Side-chain preferences of a minibinder against a biotin/lipoyl attachment domain-containing protein

A lone tryptophan stands out among the strands of the target, a biotin/lipoyl attachment domain-containing protein from Chloroflexales. The starting binder, an 84-residue minibinder, sets its first and third helices around this ring and lays its fourth along a largely nonpolar stretch of strands. Every structure and binding outcome described here is computed rather than measured.

Target sequence: MRKLLVTIDGTEFQVQVPEVPDSDGFFTVMVNGQPMRTALSSLADSEVLEWAMVNSRPYELQIDHELRWIQSRHGRHNVQVRDQDSRISHPRSTDGRIKAPIPGVVVRVLVDVGQEVELDQPLLVLEAMKMENEIRATRAGRIASLNATPGRAVQLGTLLAEIV

Starting binder sequence: RLERLYNMFAQELSKKSKEAFKEFEKVFERAAELFLKGEISGSEMFDRLVDVFRKYNGDDDDDDGPDDPLVLVAVAAGMLYYNR

The two are predicted to dock like this:
Amino acid sequence: MRKLLVTIDGTEFQVQVPEVPDSDGFFTVMVNGQPMRTALSSLADSEVLEWAMVNSRPYELQIDHELRWIQSRHGRHNVQVRDQDSRISHPRSTDGRIKAPIPGVVVRVLVDVGQEVELDQPLLVLEAMKMENEIRATRAGRIASLNATPGRAVQLGTLLAEIV
Amino acid sequence: RLERLYNMFAQELSKKSKEAFKEFEKVFERAAELFLKGEISGSEMFDRLVDVFRKYNGDDDDDDGPDDPLVLVAVAAGMLYYNR
Repeated sequence: MRKLLVTIDGTEFQVQVPEVPDSDGFFTVMVNGQPMRTALSSLADSEVLEWAMVNSRPYELQIDHELRWIQSRHGRHNVQVRDQDSRISHPRSTDGRIKAPIPGVVVRVLVDVGQEVELDQPLLVLEAMKMENEIRATRAGRIASLNATPGRAVQLGTLLAEIV
Repeated sequence: RLERLYNMFAQELSKKSKEAFKEFEKVFERAAELFLKGEISGSEMFDRLVDVFRKYNGDDDDDDGPDDPLVLVAVAAGMLYYNR
């Protein structure tokens, strides 16, 4: 079983998946201890449309190729999946603190912890007042921490990232 | 792809009854033919298959409710598994 951390619209779930699917193409995902028997299929490589069977119930979904979102007939959900081996560096910052300039919702995160960035390099995107706002680096350096997850609401002044 | 979709539904319906499986085969064959000809969309094909499934499955009363986050999590985990 592989252990994953999956975030849907800002809510984190602990997930366990088998290393290989069953011979019938199904696999049982454990989500916070609940079994979810799952199979996926798509009709064409040129479309993002996916058909899913979960616990004997069929769903039609649109799934981002880079798995940043899943969309149903009822709306789009922000997604982040991380292997349990992912680590966030401990912050050491006194300079380079990147704070939300306005309240909004994180739409995308464009950098990772440990990544080198240049001054004015886009780090993440907030949606506010129906507009996307790029949050850019205030200095060159390395990303020491990220406190932003796609789909998470943030307030004015929320610490989003630290550059060292 | 169509074979995998067929197997996904067929495995679940064969657990219900021979009648369910037989109706599914008929509906799938027709819907797949129309889809491949471009005469119906993938969503319309899905709807036709789901109609058969719900007719015989008898367990779901909320096919239009809010998205269950557990379902979305399971799908996301599966995409890492198959999409790579």

Each design mutates the parent sequence, meaning the best binder so far, and is compared with it.

What P69→T/V71→G does, basically, is leave predicted binding as it was. In helix 4, threonine still meets target F13, while glycine gives up target Y59 and only grazes its V54. The loss appears tolerable in this pairing, but neither mutation is kept.

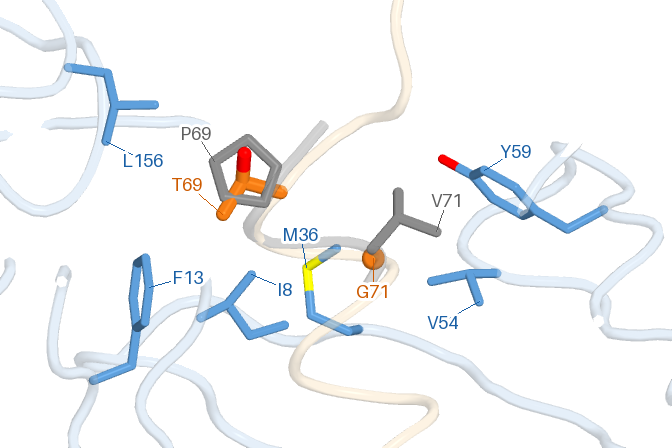
V71→G and P69→T, with old side chains gray, new ones orange, and target residues including F13, V54 and Y59 blue. Each close-up shows one of several predicted models, with close polar atoms joined by dashes; a bond that most other predictions lack is treated as absent in the text.

With D60→Y/A77→V, predicted binding comes out stronger, and both mutations are carried forward. The loop tyrosine rests on target R57 and P58, where aspartate only brushed the arginine. In helix 4, valine settles against target L4, V17 and V29, which alanine hardly reached. Either gain in packing could be responsible.

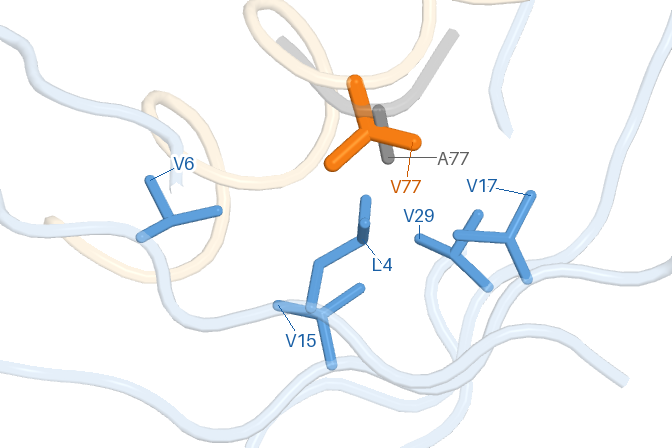
A77→V among target L4, V17 and V29.

Once G42→A/D47→P/L80→V is made, the modelled interaction is preserved, and the parent sequence stays. Alanine gains target L43, proline forfeits a salt bridge to target R73, and valine keeps target V81 but loses its P103 and M129. Gains and losses may cancel.

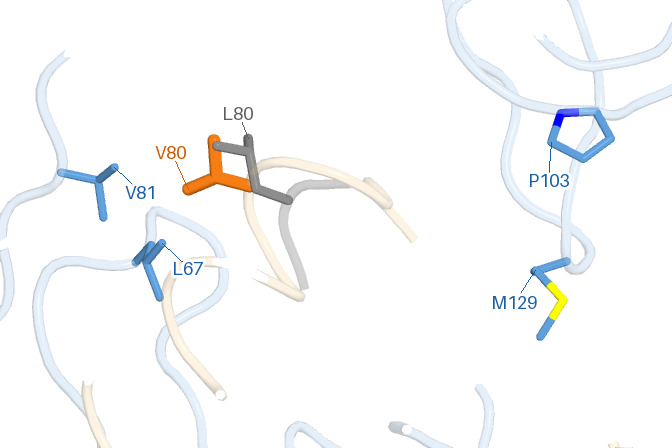
L80→V near target V81, P103 and M129.

F35→M essentially leaves predicted binding unchanged and is not kept. Both side chains reach from helix 2 to target L43, suggesting that this contact does not require a ring.

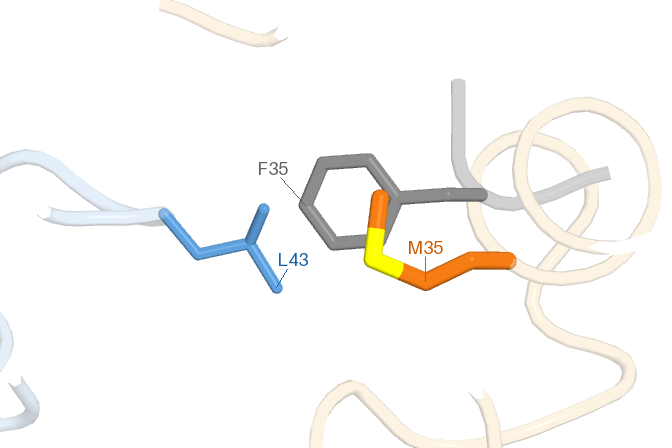
F35→M beside target L43.

With F53→N/D64→E, computed binding is stronger, and this design becomes the parent sequence. In helix 3, asparagine trades packing against target M53, S56 and P58 for a hydrogen bond to the backbone of that serine. The loop glutamate finds no lasting partner, so the new bond is the likelier cause, though it is not tested alone.

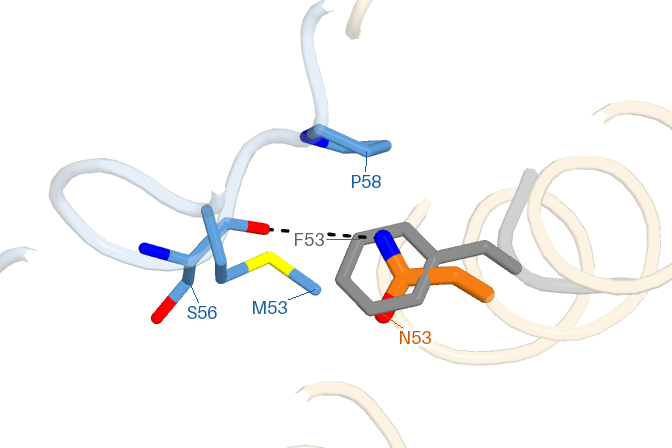
F53→N near target M53, S56 and P58.

Once N57→F/Y81→L is made, the predicted interaction is strengthened, and both are retained. Phenylalanine gives a previously unengaged helix 3 position a contact with target S56. In helix 4, leucine lies against target V17, whereas tyrosine lay against target R2 and L4. Added surface or a better nonpolar fit could explain the gain.

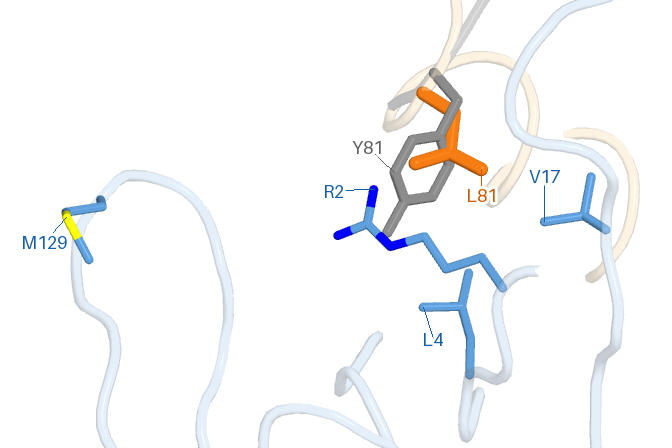
Y81→L near target R2, L4 and V17.

What E12→L/F46→K/F57→Y does is reduce predicted binding sharply, and it is discarded. In helix 1, leucine cannot reproduce the glutamate's salt bridge to target R37 or hydrogen bond to target S56. In helix 3, lysine keeps target W51 and adds its L43, but loses target P58, Y59 and E60. Tyrosine preserves its predecessor's contact, so suspicion falls on the other two.

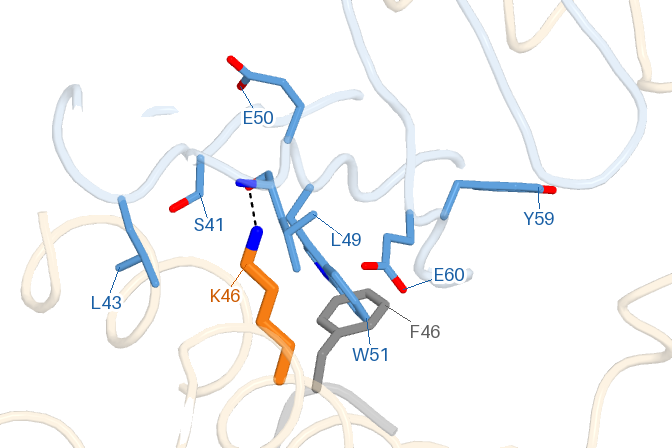
F46→K near target L43, W51, Y59 and E60.

With R4→Y/F46→H/D61→G, modelled binding comes out weaker, and the parent sequence stands. Binder positions 4 and 61 scarcely engage the target before or after. Histidine holds only target W51, which suggests that the larger, less polar phenylalanine is better able to span the neighbouring strand.

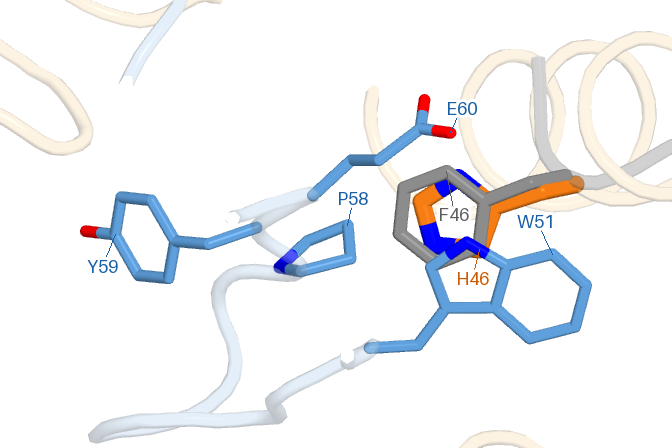
F46→H near target W51, P58, Y59 and E60.

Once R1→S is made, the computed interaction is strengthened, and serine is adopted. Arginine merely skimmed target S41, S42 and L43, whereas serine forms a backbone-to-backbone hydrogen bond with target S42. The smaller side chain probably lets the binder's terminus approach more closely.

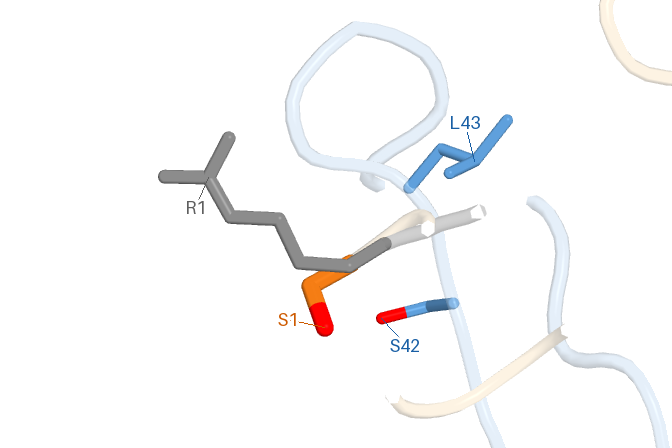
R1→S beside target S42 and L43.

A76→V/R84→I basically leaves predicted binding where it was, and is not adopted. Valine firms up the alanine's marginal contacts with target I70 and V79, while isoleucine at the binder's end loses the arginine's contact with target P103. One effect may offset the other.

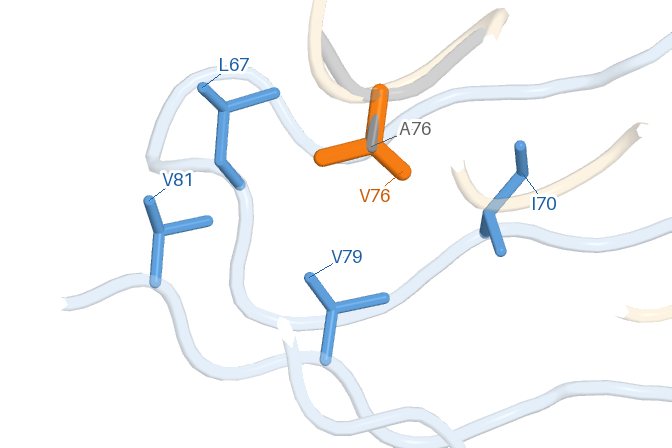
A76→V near target L67, I70 and V79.

With F35→Y/D59→P/L70→Q, predicted binding comes out stronger, and all three enter the parent sequence. Tyrosine keeps target L43, loop position 59 remains unengaged, and glutamine in helix 4 keeps target F13, V31 and M36 while losing its Q34. Elsewhere, the backbone of binder D63 gains a hydrogen bond to target R73. Proline may stiffen that loop, but the mutated residues' own contacts do not explain the result.

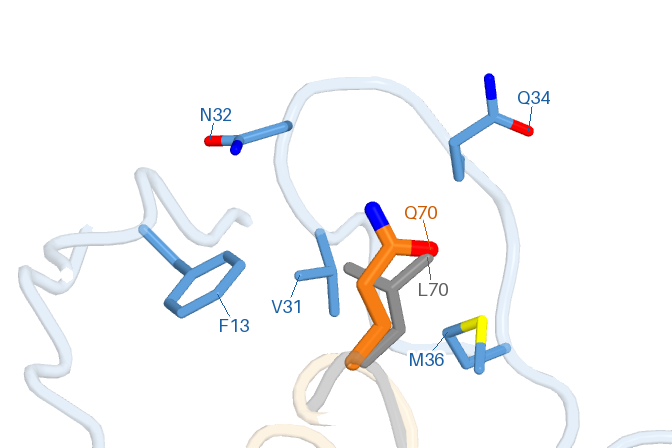
L70→Q near target F13, V31, Q34 and M36.

Once Q11→I/V73→Y is made, the modelled interaction is severely undermined, and the pair is dropped. Isoleucine keeps target F26 and adds its D24. Valine had nestled among target V6, I8, F13 and V31; tyrosine retains only I8 of these and reaches target L61, I70, S72 and H77, hydrogen bonding to the last two. The binder shifts and loses hydrogen bonds elsewhere, plausibly because the ring is too large for the valine's pocket.

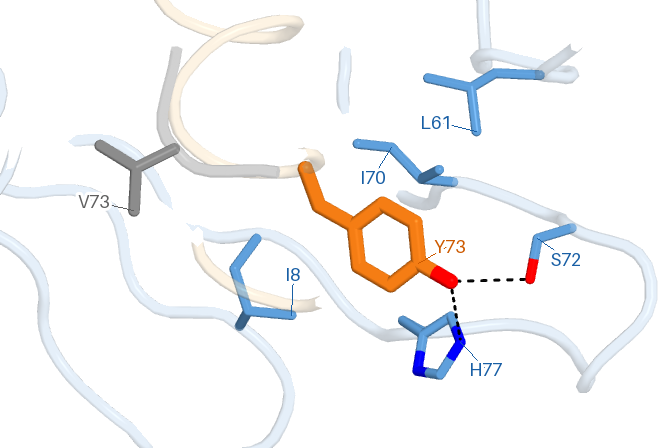
V73→Y near target I8, S72 and H77, with the old binder laid onto the new pose.

What S1→R/Y60→D does is greatly reduce predicted binding, so the parent sequence is kept. Both mutations restore starting residues. Arginine loses the backbone bond to target S42, and aspartate touches target R57 but not its P58. This agrees with the earlier benefit of serine, while leaving the tyrosine's share uncertain.

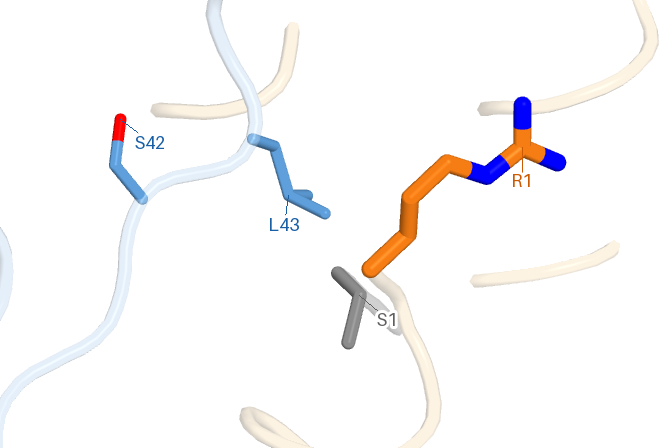
S1→R beside target S42 and L43.

With A74→I/Y82→F, computed binding comes out far weaker, and neither is retained. Both sit in helix 4. Isoleucine adds target V31 and T38 to the alanine's contacts, yet binder V77 loses target V29, a possible sign of crowding. Phenylalanine, lacking the hydroxyl, loses the hydrogen bond to the backbone of target P18, along with packing on target V17 and E19. Either could account for the fall.

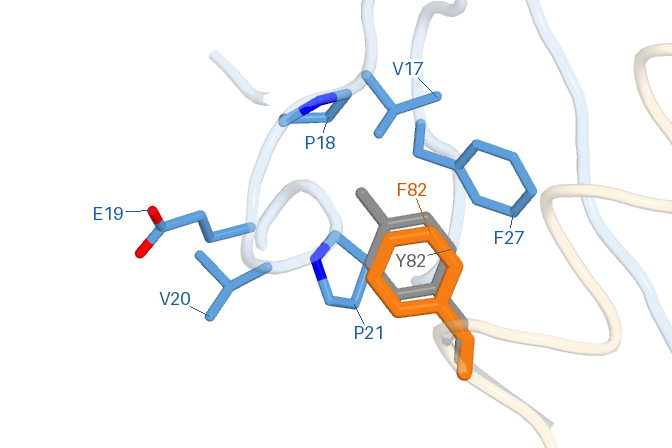
Y82→F near target P18, V20, P21 and F27.

Once L2→H/E12→Q/F46→L is made, the predicted interaction is badly undermined, and the design is set aside. Histidine loosens the contact with target L43. Glutamine still hydrogen bonds to target S56 but has no charge to pair with target R37. Leucine keeps target W51 while missing its P58, Y59 and E60, so nonpolar character alone seems unable to replace the phenylalanine's reach.

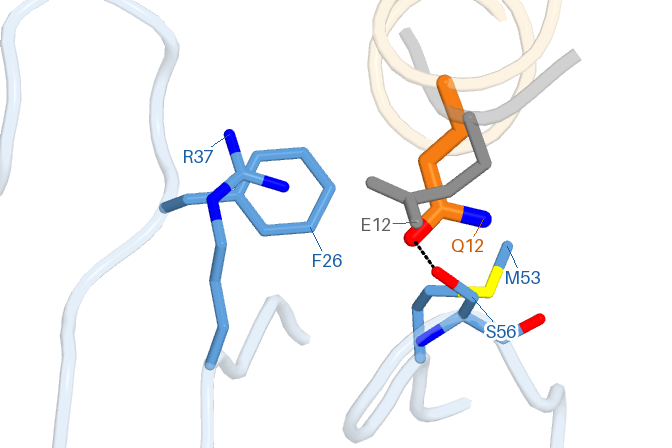
E12→Q near target F26, R37, M53 and S56.

The effect of G65→H/A74→E is to cut predicted binding steeply, and the parent sequence remains. Histidine loses the loop glycine's backbone hydrogen bond to target H74. Glutamate bonds to target T38 but brings a charge among the target's nonpolar V29, V31 and M36. Binder V77 again loses target V29, consistent with limited room at position 74.

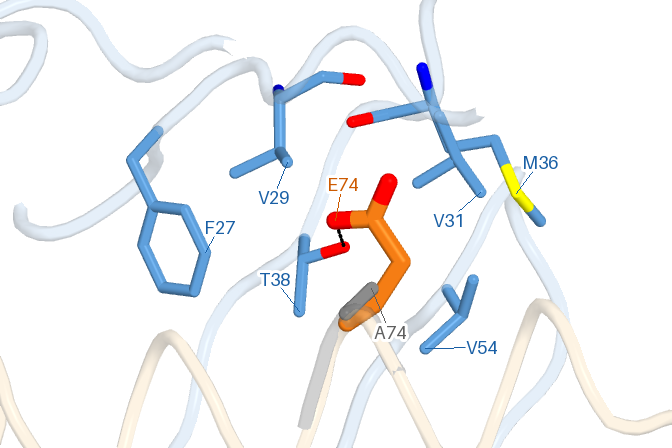
A74→E among target V29, V31, M36 and T38.

With L80→V alone, modelled binding comes out about equal to that of the parent sequence, which stays. Valine keeps target V81 but loses its L67, K130 and M131, suggesting that these contacts add little.

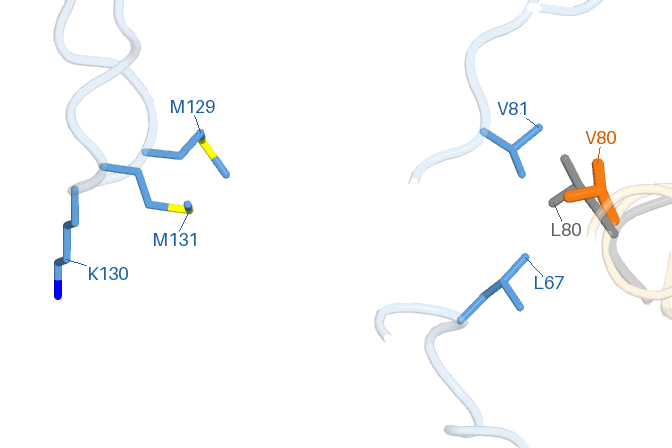
L80→V near target L67, V81, K130 and M131.

The best design overall is the one produced by F35→Y/D59→P/L70→Q. Relative to the start it carries R1→S/F35→Y/F53→N/N57→F/D59→P/D60→Y/D64→E/L70→Q/A77→V/Y81→L. It is predicted to bind far better, with a confidently modelled interface.

Final binder sequence: SLERLYNMFAQELSKKSKEAFKEFEKVFERAAELYLKGEISGSEMFDRLVDVNRKYFGPYDDDEGPDDPQVLVAVAVGMLLYNR

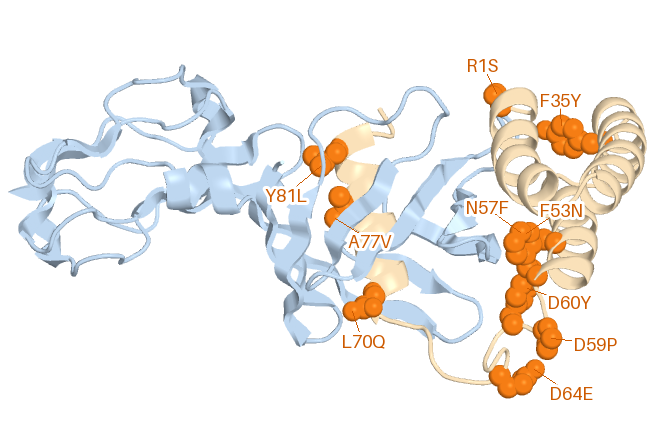
The final complex, with the target pale blue, the binder pale orange, and side chains that differ from the start as orange spheres.

Around the tryptophan, the predictions favor phenylalanine at binder position 46, spanning target W51 and the P58 strand, and glutamate at 12, paired with target R37. Along helix 4 they favor compact nonpolar residues, with valine at 73 and 77 and alanine at 74, followed by leucine at 81 and a hydrogen-bonding tyrosine at 82. Binder S1 and N53 supply further bonds to the target's backbone, while binder F57 and Y60 lay aromatic rings over target S56 to P58. Among these preferences only serine at 1 is isolated by a single mutation; the rest are inferred from combinations.

Binder positions 35 and 80 appear tolerant of the nonpolar replacements tried. The predictions disfavor bulk at 73, bulk or charge at 74, and designs that give up the charge at 12, the phenyl ring at 46, the glycine at 65 or the hydroxyl at 82, even when new contacts form elsewhere.